Tracing substitutions in an antibody against a Brevibacterium MGMT family protein

The starting design is an antibody Fv modeled against an MGMT family protein from Brevibacterium. It sits across the target's N-terminal helix, with the heavy chain making nearly all the contact. All structures and binding outcomes here are computational estimates, and none has been measured.

Target sequence: MDELRAELVLRAAESVPAGRIAPYGMLGRITGTGARFVGRVMAVYGREVPWWRVTNAKGELPPELLTRAREKWHLEGIPLDPPSARIRRCLADEDELRCRWEPRITDIVGATDPVDAGDRTTTEGGP

Starting design: VH: EVQLVESGGGVVQPGGSLRLSCVASGFTSNARTLNWVRQAPGKGLEWVAFVGKYEKLIYYAESVRGRFTISRDDSKNTVFLQMDSLRPEDTAIYYCAKFQLISKYSPGGYYFAHWGQGTLVTVSS VL: QSALTQPASVSGSPGQSITISCTGTTSDVGGLKYVSWYQQHPGKAPKAIIFDVSKRPSGISNRFSGSKFGNTASLTISGLQAEDEADYYCAAPISSVSALFGGGTKVTVL

Structure prediction before any mutation:
Amino acid sequence: MDELRAELVLRAAESVPAGRIAPYGMLGRITGTGARFVGRVMAVYGREVPWWRVTNAKGELPPELLTRAREKWHLEGIPLDPPSARIRRCLADEDELRCRWEPRITDIVGATDPVDAGDRTTTEGGP
Amino acid sequence: EVQLVESGGGVVQPGGSLRLSCVASGFTSNARTLNWVRQAPGKGLEWVAFVGKYEKLIYYAESVRGRFTISRDDSKNTVFLQMDSLRPEDTAIYYCAKFQLISKYSPGGYYFAHWGQGTLVTVSS
Amino acid sequence: QSALTQPASVSGSPGQSITISCTGTTSDVGGLKYVSWYQQHPGKAPKAIIFDVSKRPSGISNRFSGSKFGNTASLTISGLQAEDEADYYCAAPISSVSALFGGGTKVTVL
């Protein structure tokens, strides 16, 4: 598994606000990795982050986690019982989540390096 | 400006222990990932260990596994390398170094963008 | 088997161009798709001069260029100057967090 990409995914999961849900696909788009990779990262490393805020597209978690997840969901006001009708009411905003995530990864990516920052002396648009 | 400053090097007998520190500054957030890279006298560079933000994201070179322990104190922006059961072949300058990803949005590698000045560890027999 | 092989030394006269090779010994390393290069002056820490095969960090002279062909990466120093006299290391990831360094090349400016 790509451990640096796993670090980036875990930091995105940690950026999900209390009371909100991010589907694997949303975190995959934010981190540029994909839903399958996010799911694998959460399965292996997810216990160190707010894992109850990260679900599949239907708002589901593995059955063995549900008792603990319901406790966390009640504390944060997350209405996932029944899950599919309520996930839209607690979805994190993808753009807001990206904005919360980007400052939390600057130690790895760098805010001003040419890899992601573009030309530091020009405001020409990207493609 | 990003800075990494190592300390804690010294002279120790085989089987002894040392604890190295690396203080990071100049990042826009806490330095959450860090590496140790060593250079034996007159030789090349060898990656030693990595620590991420998360407990399970800690990795060691096979040559030091079980003898070295990397840890962190986020309140002080400091990474530690506890070196136990030291051997003469562990004699080296130890650098802390920081990865930078090539791109956050595409598959890619990394490179060691930032280096400290190093701290010398001598294990004399 | 993972190894990065560099020549032990390369020399050139001021103003010339020199090239340092870095060759992987297996396809496991031979990706070299994220090869990076480091300059180290005596008594100093390494400094990144090339990453991602051919990109330069901010502040690195355009006299340094990198390329890759097959299992060989190359660092070229054009307009060789006295301050280019140093040791040069290639590096490539062998996992997402571990890296392999070449044995280093001493550059001498004649």

Numbering runs sequentially along each chain. Heavy-chain CDR-H2 lies against target E3, E7, E14 and Y45, while CDR-H3 covers target L4 and reaches the stretch from E102 to V109. Each step alters the parent sequence, meaning the best design so far.

The first step is heavy-chain L57->K + S103->Q + G108->Q + light-chain V97->S. In silico, affinity falls far below that of the parent sequence. Heavy-chain L57 originally rests on target E3, E7 and Y45, while the other three positions make little or no contact. Losing that leucine is a plausible cause, but the variant has no reliable pose and the substitutions cannot be separated.

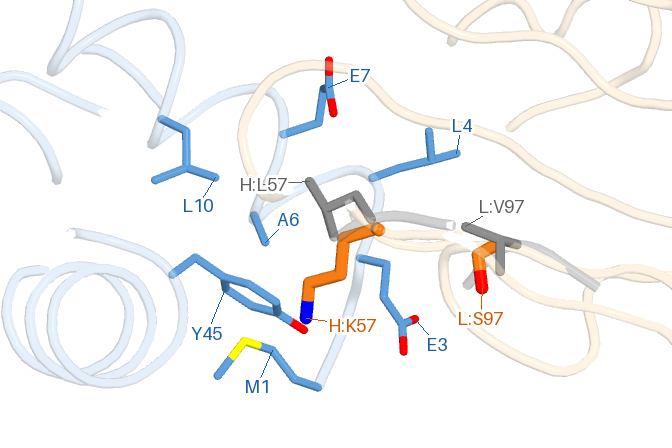
Heavy-chain L57->K and light-chain V97->S overlaid on the parent's pose near target E3, L4, E7 and Y45, with old side chains gray, new ones orange and target residues blue. Throughout, dashed lines are the polar contacts of just the one model drawn; the discussion ignores those that don't recur across predictions.

Next comes heavy-chain A31->G + F99->W + L101->A + light-chain S96->D. In this model, the combination appears to leave the antibody much worse at binding, with no dependable placement. In the parent, heavy-chain L101 nestles among target L4, L8, I108 and V109, a hydrophobic patch that alanine would struggle to fill. The light-chain aspartate would also bring negative charge toward target E3. Either could contribute.

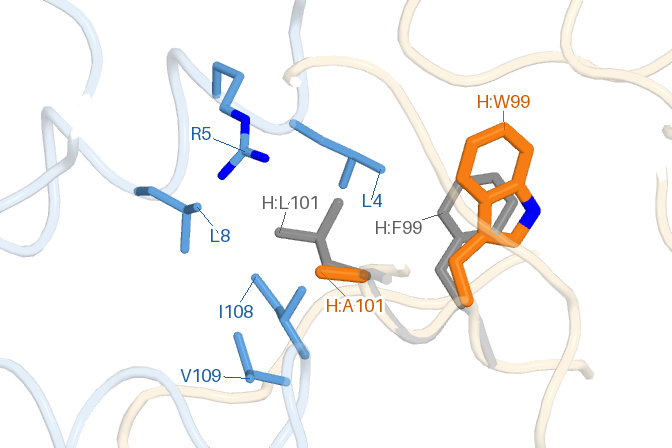
Heavy-chain L101->A and F99->W overlaid on the parent's pose, with target L4, L8, I108 and V109.

When heavy-chain K104->F is modeled in CDR-H3, the complex is about as stable as before. The lysine forms a salt bridge with target E102 and leans on I105 and V109; phenylalanine instead lies against target L8, W101 and V109. The pose shifts, and heavy-chain L101 loses touch with target L8. Hydrophobic packing seems to roughly repay what is lost, and the parent keeps its lysine.

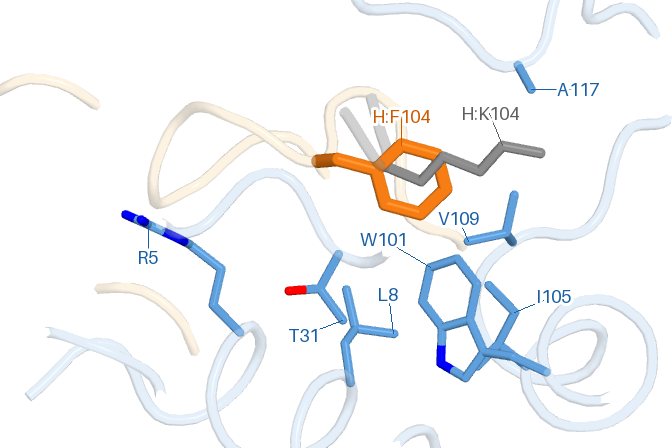
Heavy-chain K104->F beside target L8, W101, I105 and V109.

If heavy-chain L101->F + K104->R + P107->L + G108->R goes ahead, the parent sequence is predicted to be by far the better binder. All four CDR-H3 side chains grow, and positions 107 and 108 start out just grazing target R5. Crowding or charge repulsion could be responsible, though without a trustworthy pose this remains a guess.

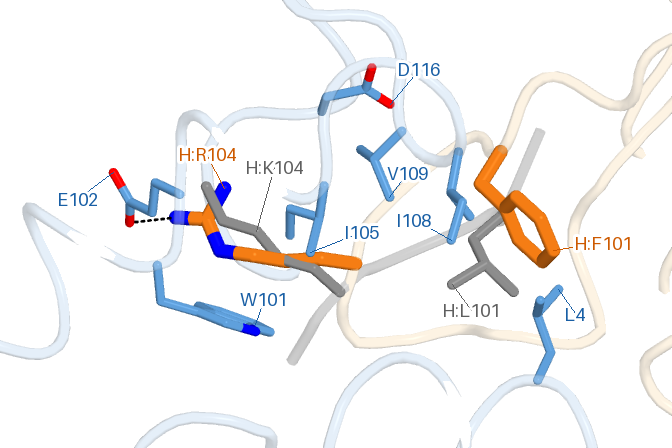
Heavy-chain K104->R and L101->F with target L4, E102, I105 and I108.

The next step is heavy-chain K56->N: predicted binding deteriorates. This CDR-H2 lysine lies along target Y45 and hydrogen bonds to the backbone of target V44. The variant cannot be placed confidently, but asparagine is probably too short to do both jobs, even though it removes a positive charge near target R47.

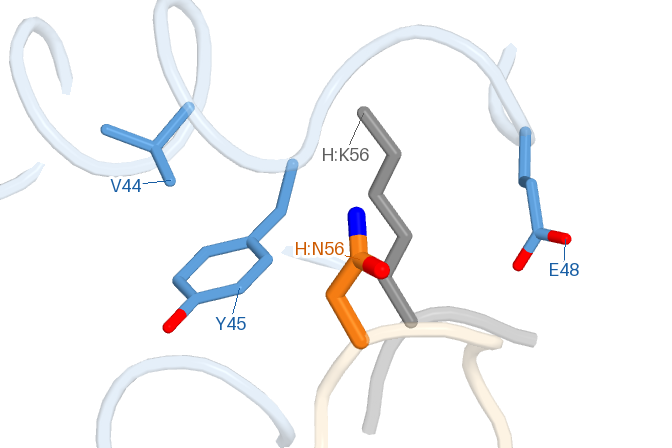
Heavy-chain K56->N near target V44, Y45 and E48.

With heavy-chain G52->R, affinity declines in silico. The glycine only brushes target E7, an acid that might seem a natural partner for arginine. No convincing pose emerges, however, and the base of CDR-H2 may simply lack room for a long side chain.

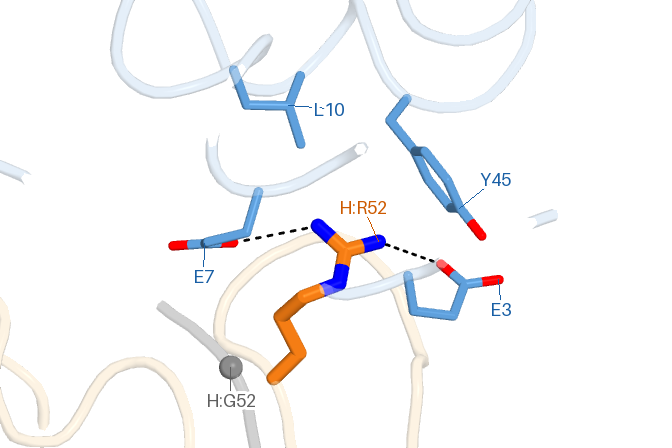
Heavy-chain G52->R with target E3, E7, L10 and Y45.

In this model, heavy-chain F50->A appears to make binding far worse. The CDR-H2 phenylalanine is one of several side chains surrounding target L4. Trimming it to a methyl group presumably opens a hole in that hydrophobic cradle, and the model no longer settles on a pose.

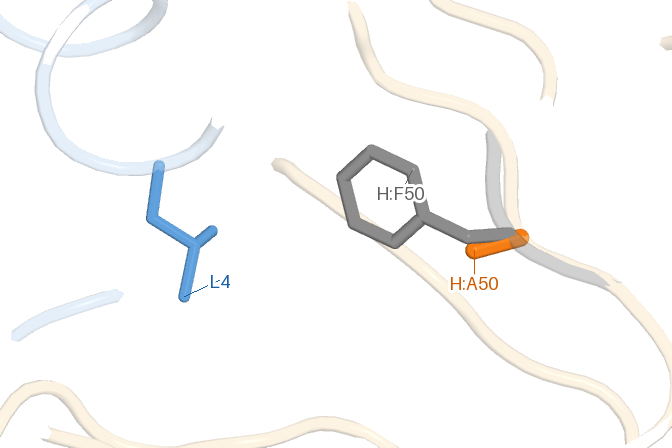
Heavy-chain F50->A overlaid on the parent's pose beside target L4.

When light-chain S96->K is modeled, the complex is essentially unaffected. The CDR-L3 serine sits against target E3, whereas lysine only skims target M1 and E3. No salt bridge forms despite the opposite charges, and the parent sequence stands.

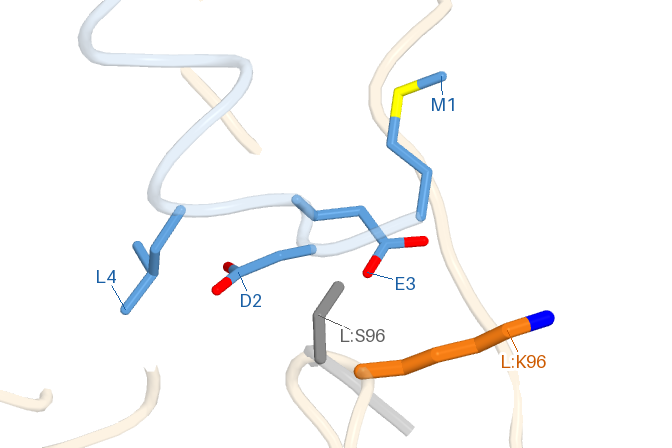
Light-chain S96->K near target M1, D2, E3 and L4.

If heavy-chain E55->N + L57->E + Y59->N + I102->W is adopted, the parent sequence is expected to bind better than the variant. The change removes a like-charge pairing between heavy-chain E55 and target E48, but puts an acid where L57 meets target E3 and E7. It also removes the tyrosine that hydrogen bonds to target Y45. The pose is uncertain and no single cause is isolated.

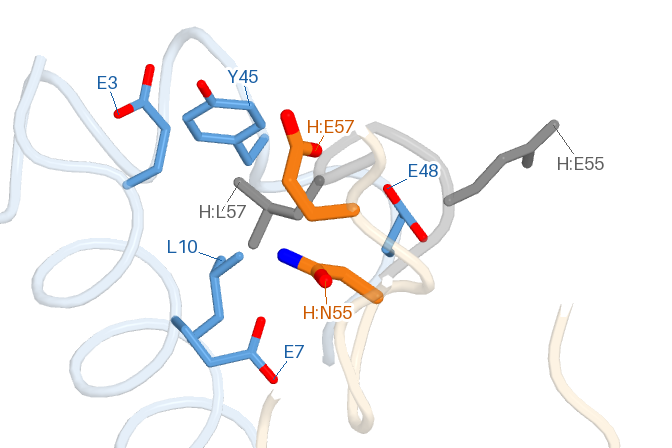
Heavy-chain L57->E and E55->N overlaid on the parent's pose, with target E3, E7, Y45 and E48.

Then comes heavy-chain Y105->K: predicted binding improves. The CDR-H3 tyrosine hydrogen bonds to target E102, while the lysine makes no consistent target contact. The contacts therefore do not explain the gain, although a positive charge may suit this acidic region from a distance. K105 joins the parent sequence.

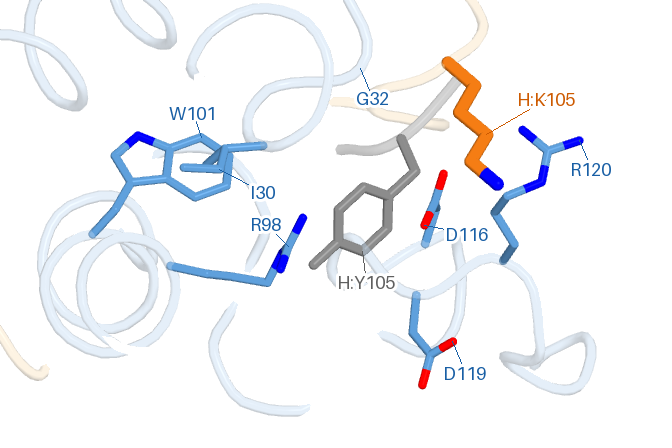
Heavy-chain Y105->K with target W101, D116, D119 and R120.

In silico, heavy-chain Y59->R improves affinity over the parent sequence. Like the tyrosine, arginine rests on target E3 and hydrogen bonds to target Y45, but it adds a salt bridge with E3. That added charge pairing is the likely benefit. Elsewhere, heavy-chain K104 takes over from L101 against target L8, and heavy-chain R32 comes close to the like-charged target R11. R59 is carried forward.

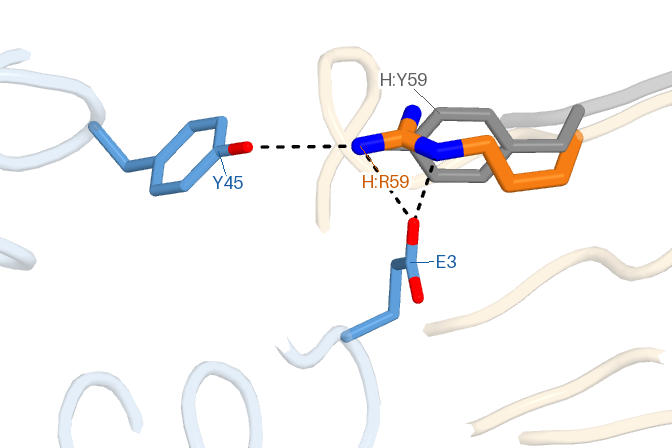
Heavy-chain Y59->R beside target E3 and Y45.

In this model, heavy-chain Y54->L + R59->V + K98->T + K104->A appears to weaken binding sharply. Y54 spans target E7, L10, R11, E14, E48 and V49, hydrogen bonding to E14 and the R11 backbone; leucine reaches only L10 and E48. Valine gives up the salt bridge to target E3, threonine the one to target D107, and alanine the packing on target L8 and W101. The pose shifts as well, and the damage may be shared among these losses.

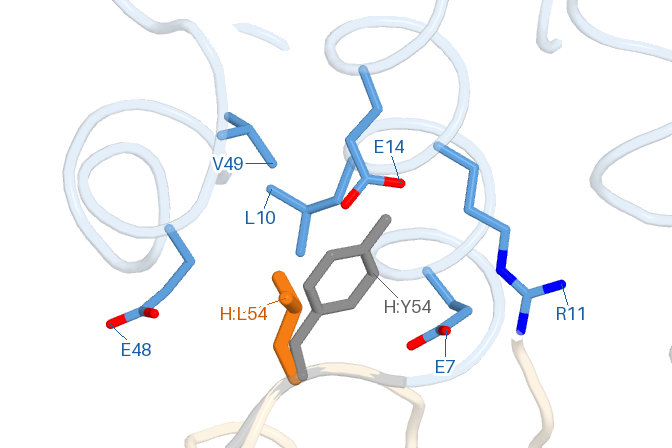
Heavy-chain Y54->L with target E7, L10, R11, E14, E48 and V49.

When heavy-chain R32->Y + F99->I + Y110->F + light-chain V97->P is modeled, the complex is stabilized. Tyrosine in CDR-H1 makes only light contact, but ends the close approach of heavy-chain R32 to target R11. The other three positions all keep their hold on target L4. In a shifted pose, heavy-chain L101 regains target L8, while a few hydrogen bonds disappear, including that of heavy-chain R59 to target Y45. Less repulsion and a better hydrophobic fit may both help, but neither is tested alone. All four substitutions enter the parent sequence.

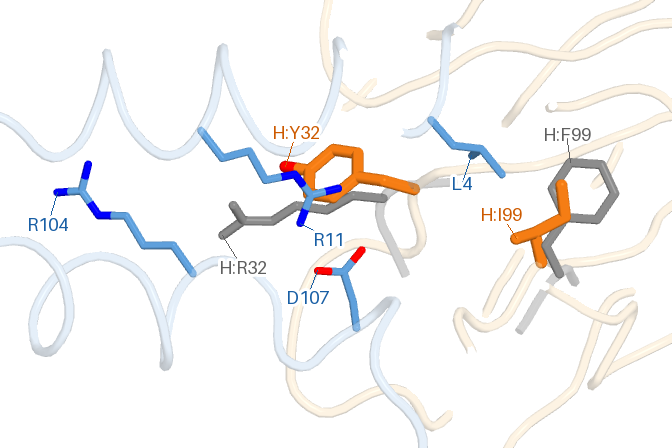
Heavy-chain R32->Y and F99->I with target L4, R11 and D107.

If heavy-chain Y54->T is made, the parent sequence is predicted to remain much the stronger binder. Threonine barely reaches target E7 and L10, giving up the ring's broad packing and its hydrogen bonds to target E14 and the L10 and R11 backbone. A new contact between heavy-chain Y32 and target D107 does not compensate. Tested alone, this substitution points to Y54 as an anchor.

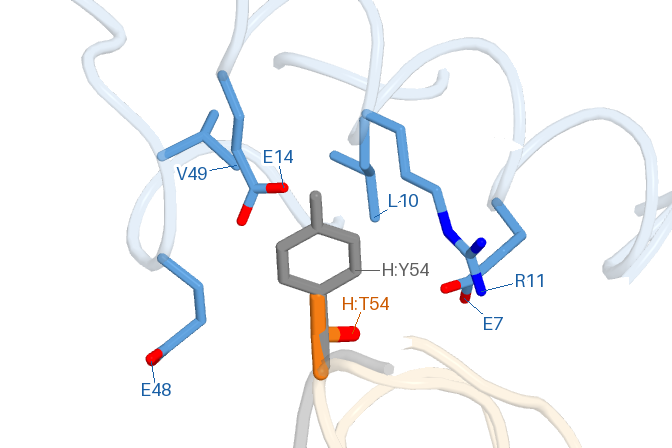
Heavy-chain Y54->T with target E7, L10, R11, E14, E48 and V49.

The best design overall carries heavy-chain R32->Y + Y59->R + F99->I + Y105->K + Y110->F + light-chain V97->P. It is predicted to bind far better than the starting design, with a confidently modeled interface.

Final design: VH: EVQLVESGGGVVQPGGSLRLSCVASGFTSNAYTLNWVRQAPGKGLEWVAFVGKYEKLIRYAESVRGRFTISRDDSKNTVFLQMDSLRPEDTAIYYCAKIQLISKKSPGGFYFAHWGQGTLVTVSS VL: QSALTQPASVSGSPGQSITISCTGTTSDVGGLKYVSWYQQHPGKAPKAIIFDVSKRPSGISNRFSGSKFGNTASLTISGLQAEDEADYYCAAPISSPSALFGGGTKVTVL

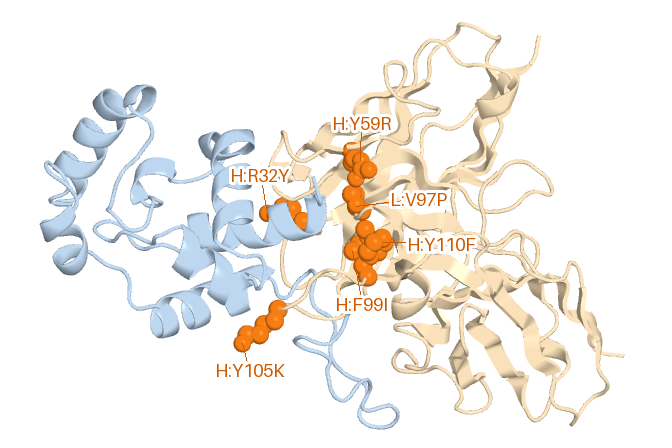
The whole final complex, with the target pale blue, the antibody pale orange and side chains that differ from the start as orange spheres.

Against this target, the predictions favor a hydrophobic cradle around target L4, built from heavy-chain F50, I99, L101 and F110 and light-chain P97. They favor tyrosine at heavy-chain 54, covering the surface between the target's first helix and E48, and a long side chain such as lysine at heavy-chain 56 along target Y45. Positive charges fit where they can reach an acid, as heavy-chain R59 does with target E3 and K53 with target E14. Heavy-chain 104 accepts lysine or phenylalanine, and lysine is preferred to tyrosine at 105.

The predictions argue against shrinking heavy-chain F50, Y54 or K56, or putting arginine in place of G52. More tentatively, since the evidence comes from combined substitutions, they favor keeping leucine at heavy-chain 57 and 101, and avoiding acids near target E3 and E7 or a positive charge beside target R11.